# Minibinder variants against a nucleotidyltransferase substrate binding protein

Target sequence: MSVDLNLELLGNALARLQESLDFPASQPLVVDASIQRFEFCIELTWKTLKKALAMEGIAANTPRECLQQAYAAHWLQNETEWLSMLKDRNLTSHTYKEEVALDIYQRLPAHLSAMQALHQLLGQRFDA

Starting binder sequence: MTEKEENELAVETLRRLIKEGEENPPTEEELREIVAAHDLVIQTNPPEIIKELMPAVADLMFD

Structure prediction before any mutation:
Amino acid sequence: MSVDLNLELLGNALARLQESLDFPASQPLVVDASIQRFEFCIELTWKTLKKALAMEGIAANTPRECLQQAYAAHWLQNETEWLSMLKDRNLTSHTYKEEVALDIYQRLPAHLSAMQALHQLLGQRFDA
Amino acid sequence: MTEKEENELAVETLRRLIKEGEENPPTEEELREIVAAHDLVIQTNPPEIIKELMPAVADLMFD
Repeated sequence: MSVDLNLELLGNALARLQESLDFPASQPLVVDASIQRFEFCIELTWKTLKKALAMEGIAANTPRECLQQAYAAHWLQNETEWLSMLKDRNLTSHTYKEEVALDIYQRLPAHLSAMQALHQLLGQRFDA
Repeated sequence: MTEKEENELAVETLRRLIKEGEENPPTEEELREIVAAHDLVIQTNPPEIIKELMPAVADLMFD
């Protein structure tokens, strides 16, 4: 699959996450749907980063390696935010606990903004 | 069709699309269909089912 299609599908996933965050957290299923969409978005993000880095001749085999290399390439602006994102991705296996889910949910707008910024940068860099 | 039956159909549809994509590289249109079906399952089904299927969907995008 081309990087252009990867970026299109990531963009669509980010839009779906944004849609769920536009509803109030008090609405049933909004928190769960938002977290599930976040999980998908961040999986697509580092698979996209891995492919983009490979096109630059850089190998990265783990999400942390992808972020390190993307940061070194100046594709990422806020390393602390991206590390927080990775931490929250790992915590999503514990979202059966309501307090864990709500904590992650509160950070999702910042995570979405960071992924949207990266998506825009990569679109400009790899767009023909 | 009842809500329960519709939710189960969404899961069955996504599972079929994933299996087909694993057997033969999906076209661009098929990839869009797979991602849309995945999002419908997110909207309609419990998290346990979604966690099972999400890695396979993501992997098909990066074959």

The target is a nucleotidyltransferase substrate binding protein from Gammaproteobacteria. The site is mostly helical, with a hydrophobic patch formed by Leu9, Phe40 and Leu44 alongside polar and charged residues such as Glu8, Arg16, Gln36, Arg37 and Lys47. The 63-residue binder meets it with helices 2 and 3.

All structures here are predicted, and every binding outcome is computed from them rather than measured. Each variant carries binder mutations and is compared with the template, the best design so far, which is initially the starting binder.

## 1. Met61→Glu + Phe62→Leu

With Met61→Glu + Phe62→Leu, the modelled interface deteriorates. In the template, these helix 3 residues cover a largely nonpolar surface: Met61 lies against target Met1, Leu9 and Leu44, and Phe62 against target Asn6, Lys47 and Thr48. The variant cannot be placed reliably. A charge among leucines and the loss of an aromatic ring could each be costly, but their effects are not separated.

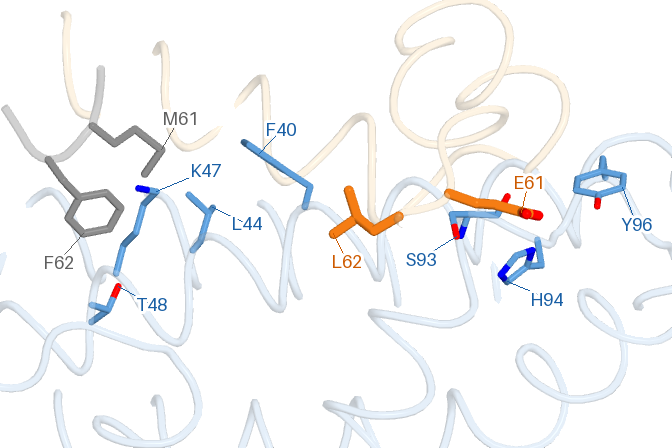
Met61→Glu + Phe62→Leu is laid onto the template pose, with old side chains in gray, new ones in orange and target residues, including Leu44, Lys47 and Thr48, in blue. Only one of the repeated predictions is pictured each time, with dashes for its possible hydrogen bonds; the text goes by what most predictions agree on, which may be fewer bonds.

## 2. Ala58→Val + Met61→Pro

Ala58→Val + Met61→Pro is predicted to diminish binding. Ala58 originally touches target Lys47, about one helical turn from Met61, and no dependable complex emerges after the change. Proline lacks a backbone amide hydrogen and may disrupt helix 3, although this pair cannot assign the loss to either mutation.

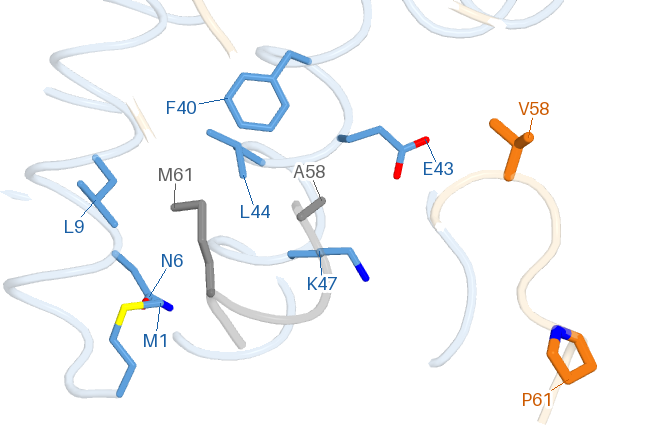
Ala58→Val + Met61→Pro is overlaid on the template pose near target Leu9, Phe40, Leu44 and Lys47.

## 3. Met54→Tyr

Under Met54→Tyr, the modelled interface deteriorates. Met54 extends from helix 3 to target Phe40 and Glu43, whereas the tyrosine variant has no well-defined placement. A flexible methionine can bend around a neighbouring ring, and a rigid phenol probably fits that space less well.

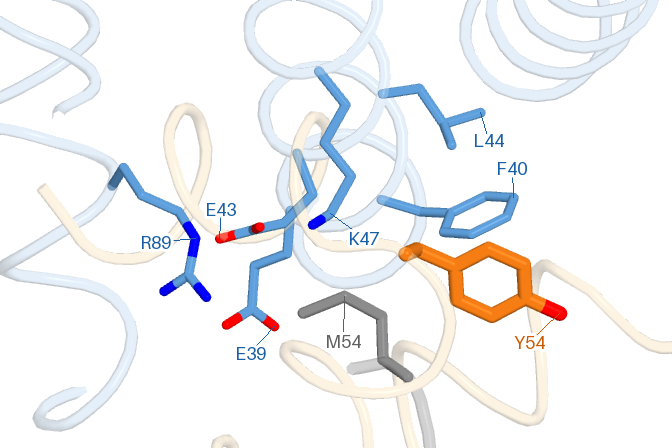
Met54→Tyr is superimposed on the template pose beside target Glu39, Phe40 and Glu43.

## 4. Asp39→Pro + Met61→Ser

The pair Asp39→Pro + Met61→Ser is predicted to diminish binding. Asp39, in helix 2, forms salt bridges with target Arg16 and Arg37. Proline removes that charge and may distort the helix, while serine takes away hydrophobic surface at position 61. Either could be responsible, and the variant's geometry is too uncertain to tell.

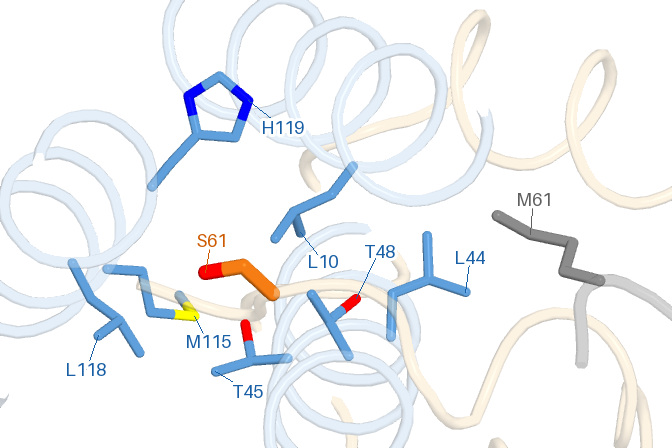
Met61→Ser is shown with the variant laid onto the template pose, near target Leu10, Leu44 and Thr48.

## 5. Met54→Phe

Met54→Phe makes the modelled interface deteriorate. No trustworthy arrangement replaces methionine's contacts with target Phe40 and Glu43. Because phenylalanine lacks tyrosine's hydroxyl and still loses ground, the bulk or rigidity of the ring is the likelier shared problem.

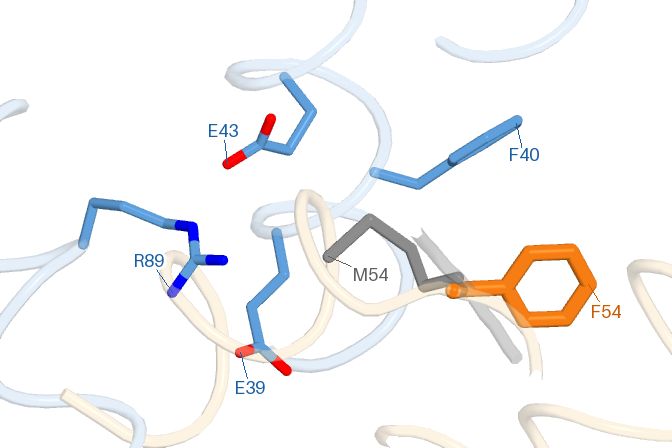
Met54→Phe is overlaid on the template pose with target Glu39, Phe40, Glu43 and Arg89.

## 6. Ile42→Thr

Ile42→Thr is predicted to diminish binding. Ile42, in helix 2, nestles against target Ala33, Gln36 and Arg37, but the threonine's contacts cannot be assigned. Even glutamine and arginine have nonpolar stretches, which the smaller, more polar threonine presumably covers less well.

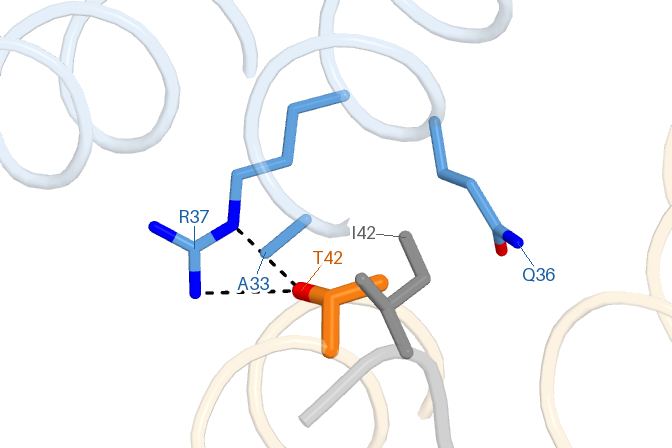
Ile42→Thr appears beside target Ala33, Gln36 and Arg37.

## 7. Leu31→Phe

After Leu31→Phe, the modelled interface deteriorates. Leu31, in helix 2, rests against target Met1, and with phenylalanine the binder's position becomes uncertain. Both side chains are hydrophobic, which points to size or shape as the difficulty.

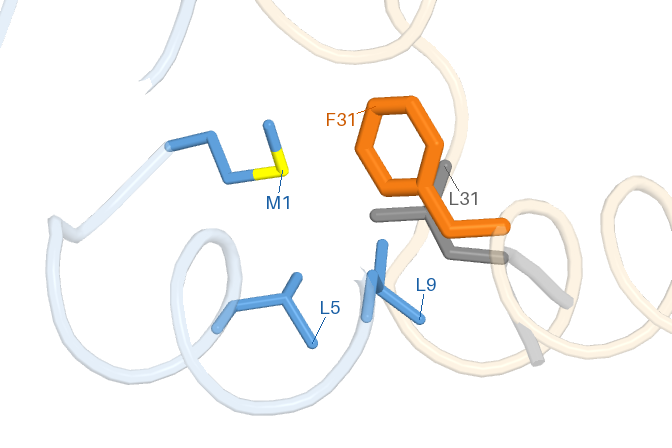
Leu31→Phe is drawn with target Met1, Leu5 and Leu9.

## 8. Met61→Tyr

Met61→Tyr is predicted to diminish binding, so the starting binder remains the template. Methionine's fit against target Met1, Leu9 and Leu44 gives way to a poorly defined complex. This mutation isolates position 61 and suggests that a large ring with a polar tip does not suit the patch.

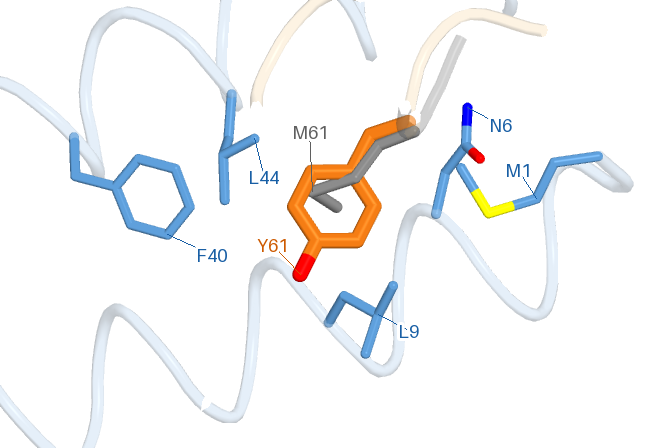
Met61→Tyr is laid onto the template pose among target Met1, Leu9 and Leu44.

## 9. Met61→Val

With Met61→Val, the modelled interface improves, and the variant becomes the template. Valine only grazes target Met1, Leu9 and Leu44, which methionine contacts more fully. Elsewhere, binder Lys51 gains a hydrogen bond to target Thr95, while binder Ala58 eases away from target Lys47. A compact nonpolar residue may let helix 3 settle differently, so less local contact can accompany a better overall fit.

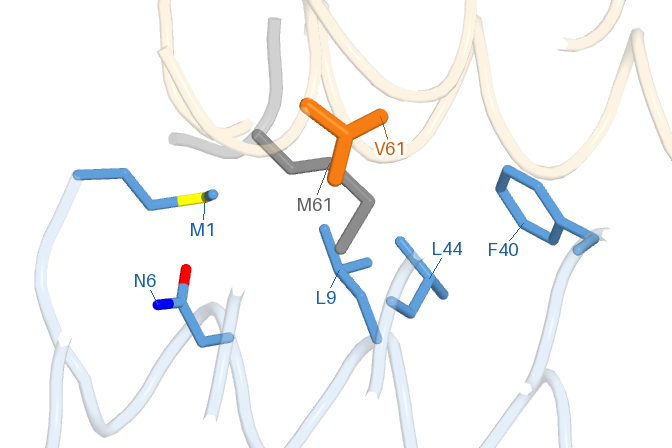
Met61→Val is shown with target Met1, Asn6, Leu9, Phe40 and Leu44.

## 10. Glu28→Pro

Glu28→Pro leaves the modelled interface essentially unchanged and is not carried forward here. Both residues lean against target Leu5, so that contact does not seem to need a charge. The position lies early in helix 2, where proline is generally easier to accommodate than in the middle of a helix.

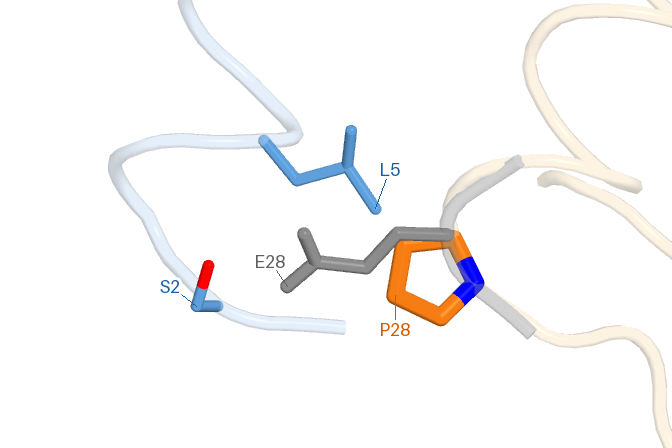
Glu28→Pro appears next to target Ser2 and Leu5.

## 11. Ala58→Tyr

Ala58→Tyr is predicted to diminish binding sharply. In the template, alanine just brushes target Phe40, Glu43 and Lys47, and with tyrosine no credible binding mode remains. Light contact need not mean ample room: the gap is probably too narrow for an aromatic ring.

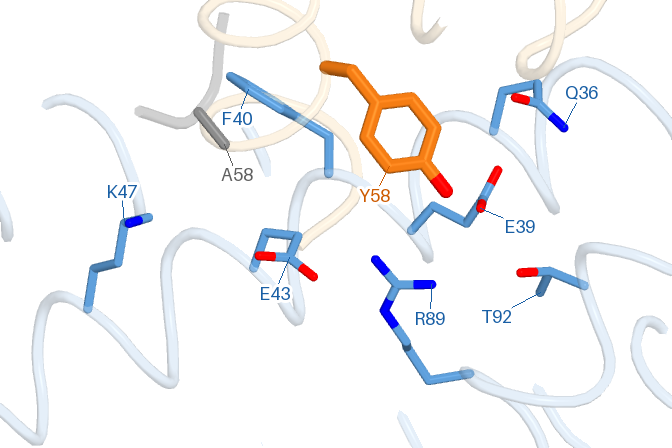
Ala58→Tyr is superimposed on the template pose near target Phe40, Glu43 and Lys47.

## 12. Asp63→Gln

Asp63→Gln is predicted to boost binding and joins Val61 in the template. Neither residue makes a lasting target contact from this loop position at the binder's C-terminus. The mutation removes a negative charge, but the contacts do not explain the gain.

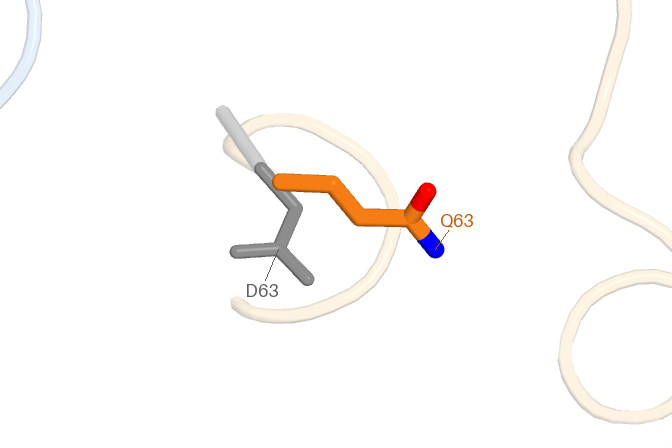
Asp63→Gln is shown with no target residue close enough to be drawn.

## 13. Asp39→Leu

Following Asp39→Leu, the modelled interface deteriorates severely. Aspartate lies against target Arg16 and pairs its charge with both Arg16 and Arg37, while the leucine variant cannot be positioned with confidence. Leucine suits helices well, so the missing salt bridges are a more plausible cause than damage to the fold.

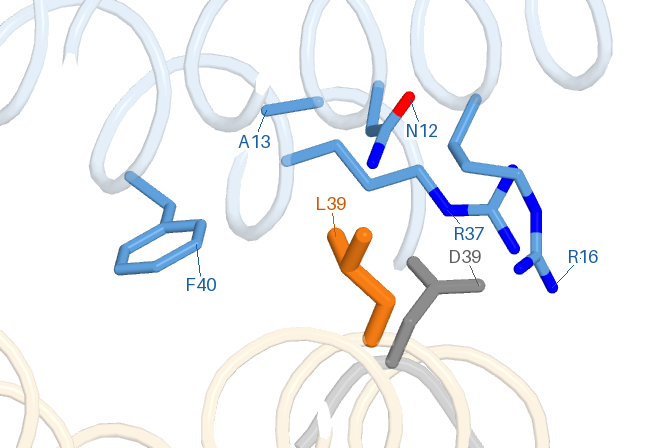
Asp39→Leu is drawn near target Arg16, Arg37 and Phe40.

## 14. Arg32→Val

Arg32→Val is predicted to diminish binding greatly. A salt bridge from helix 2 to target Glu8 is exchanged for nonpolar contact with target Leu5, and the binder shifts. Binder Pro47 gains a backbone hydrogen bond to target Gln36, and binder Met54 and Ala58 reach target Glu39 and Glu43, respectively.

Binder Lys51, however, loses what it holds in the current template: contact with target Gln36, a salt bridge to Glu39 and a hydrogen bond to the Thr92 backbone. Arg32 may therefore help keep the whole interface aligned.

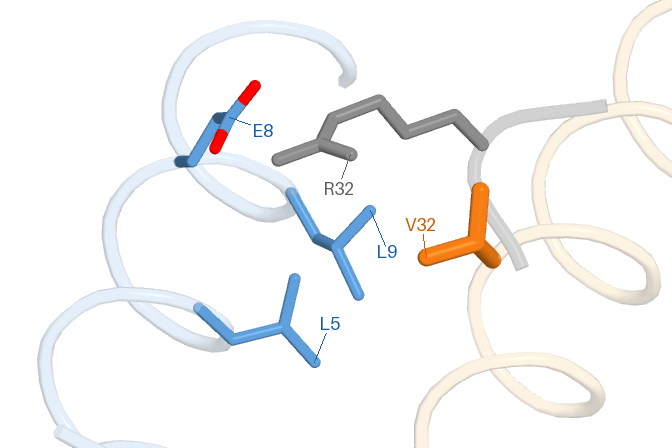
Arg32→Val appears with target Leu5, Glu8 and Leu9.

## 15. Ile50→Ser

With Ile50→Ser, the modelled interface improves markedly, and Ser50 enters the template alongside Val61 and Gln63. Isoleucine at this helix 3 position simply rests against target Gln36, whereas serine forms a hydrogen bond with it. A small hydroxyl-bearing side chain probably complements the glutamine amide better than a bulky hydrocarbon does.

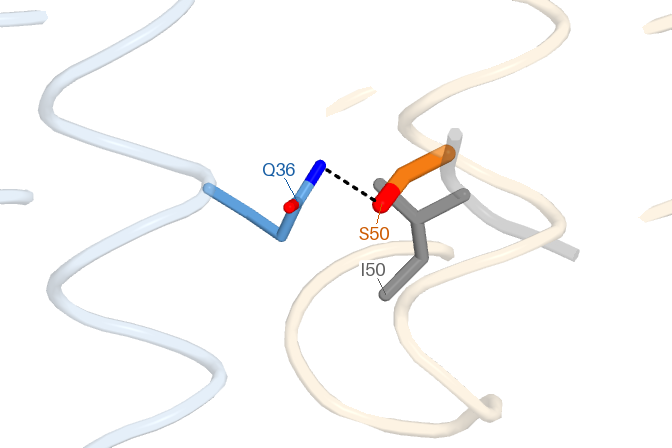
Ile50→Ser is shown beside target Gln36.

## 16. Met54→Gln

Met54→Gln is predicted to diminish binding substantially. Methionine now spans target Glu39, Phe40 and Glu43, and the variant yields no reliable complex. Glutamine has similar length and flexibility but is polar. Taken with the tyrosine and phenylalanine variants, this suggests that the position needs both pliability and nonpolar character.

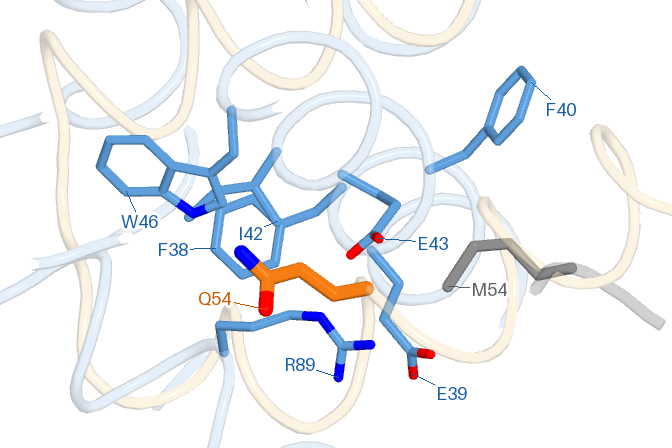
Met54→Gln is overlaid on the template pose near target Glu39, Phe40 and Glu43.

## 17. Pro47→Tyr

Pro47→Tyr causes the modelled interface to deteriorate strongly. Tyrosine retains proline's contacts with target Asp32 and Gln36 and adds hydrogen bonds to target Thr95 and the Thr92 backbone. These contacts do not account for the loss. Proline may help shape the beginning of helix 3, a role that extra hydrogen bonds would not replace.

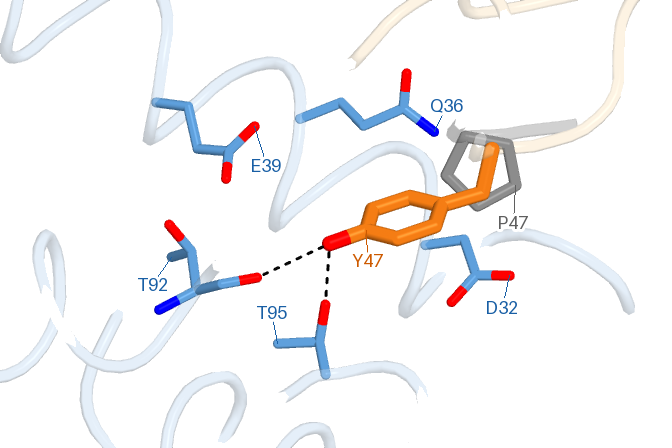
Pro47→Tyr is drawn with target Asp32, Gln36, Thr92 and Thr95.

## 18. Glu28→Pro + Ala58→Val

Together, Glu28→Pro + Ala58→Val are predicted to boost binding, and both are kept. Pro28 preserves the contact with target Leu5. Ala58 touches target Lys47 in this template, and valine extends that contact to target Phe40. Modest added bulk may fill a gap too small for tyrosine. The neutral result for Pro28 in variant 10 is consistent with this reading, but neither mutation is tested alone on this template.

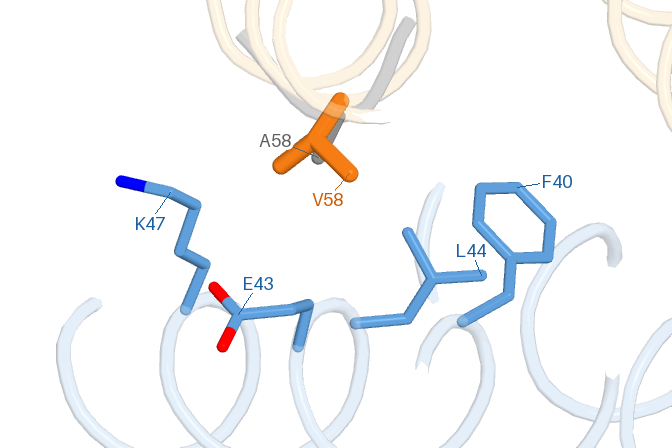
Ala58→Val appears among target Phe40, Glu43, Leu44 and Lys47.

## The resulting design and the target's preferences

Variant 18 is the best design overall, carrying Glu28→Pro + Ile50→Ser + Ala58→Val + Met61→Val + Asp63→Gln. Its modelled interface improves greatly on the starting binder's and is predicted with confidence.

Final binder sequence: MTEKEENELAVETLRRLIKEGEENPPTPEELREIVAAHDLVIQTNPPEISKELMPAVVDLVFQ

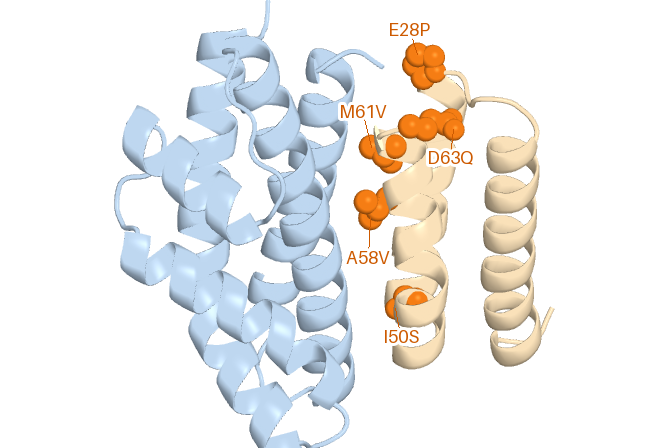
The whole final complex shows the target in pale blue and the binder in pale orange, with side chains that differ from the start as orange spheres.

The predictions favor a closely fitted nonpolar surface over the target's hydrophobic patch. Binder Val35, His38, Met54, Val57 and Val58 surround target Phe40, while binder Val61 meets target Leu9 and binder Phe62 covers target Leu44 and its neighbours. Among the residues tried, flexible methionine is preferred at 54, compact valine at 61 and probably 58, leucine at 31 and isoleucine at 42.

Around this core, the models favor matched polar partners: binder Arg32 for target Glu8, binder Asp39 for target Arg16 and Arg37, and binder Ser50 for target Gln36. Binder Lys51 pairs with target Glu39, though it is never varied. The changes to avoid, according to these predictions, are aromatic rings at binder positions 31, 47, 54, 58 and 61, polar replacements at 42 and 54, and loss of the charges at 32 and 39.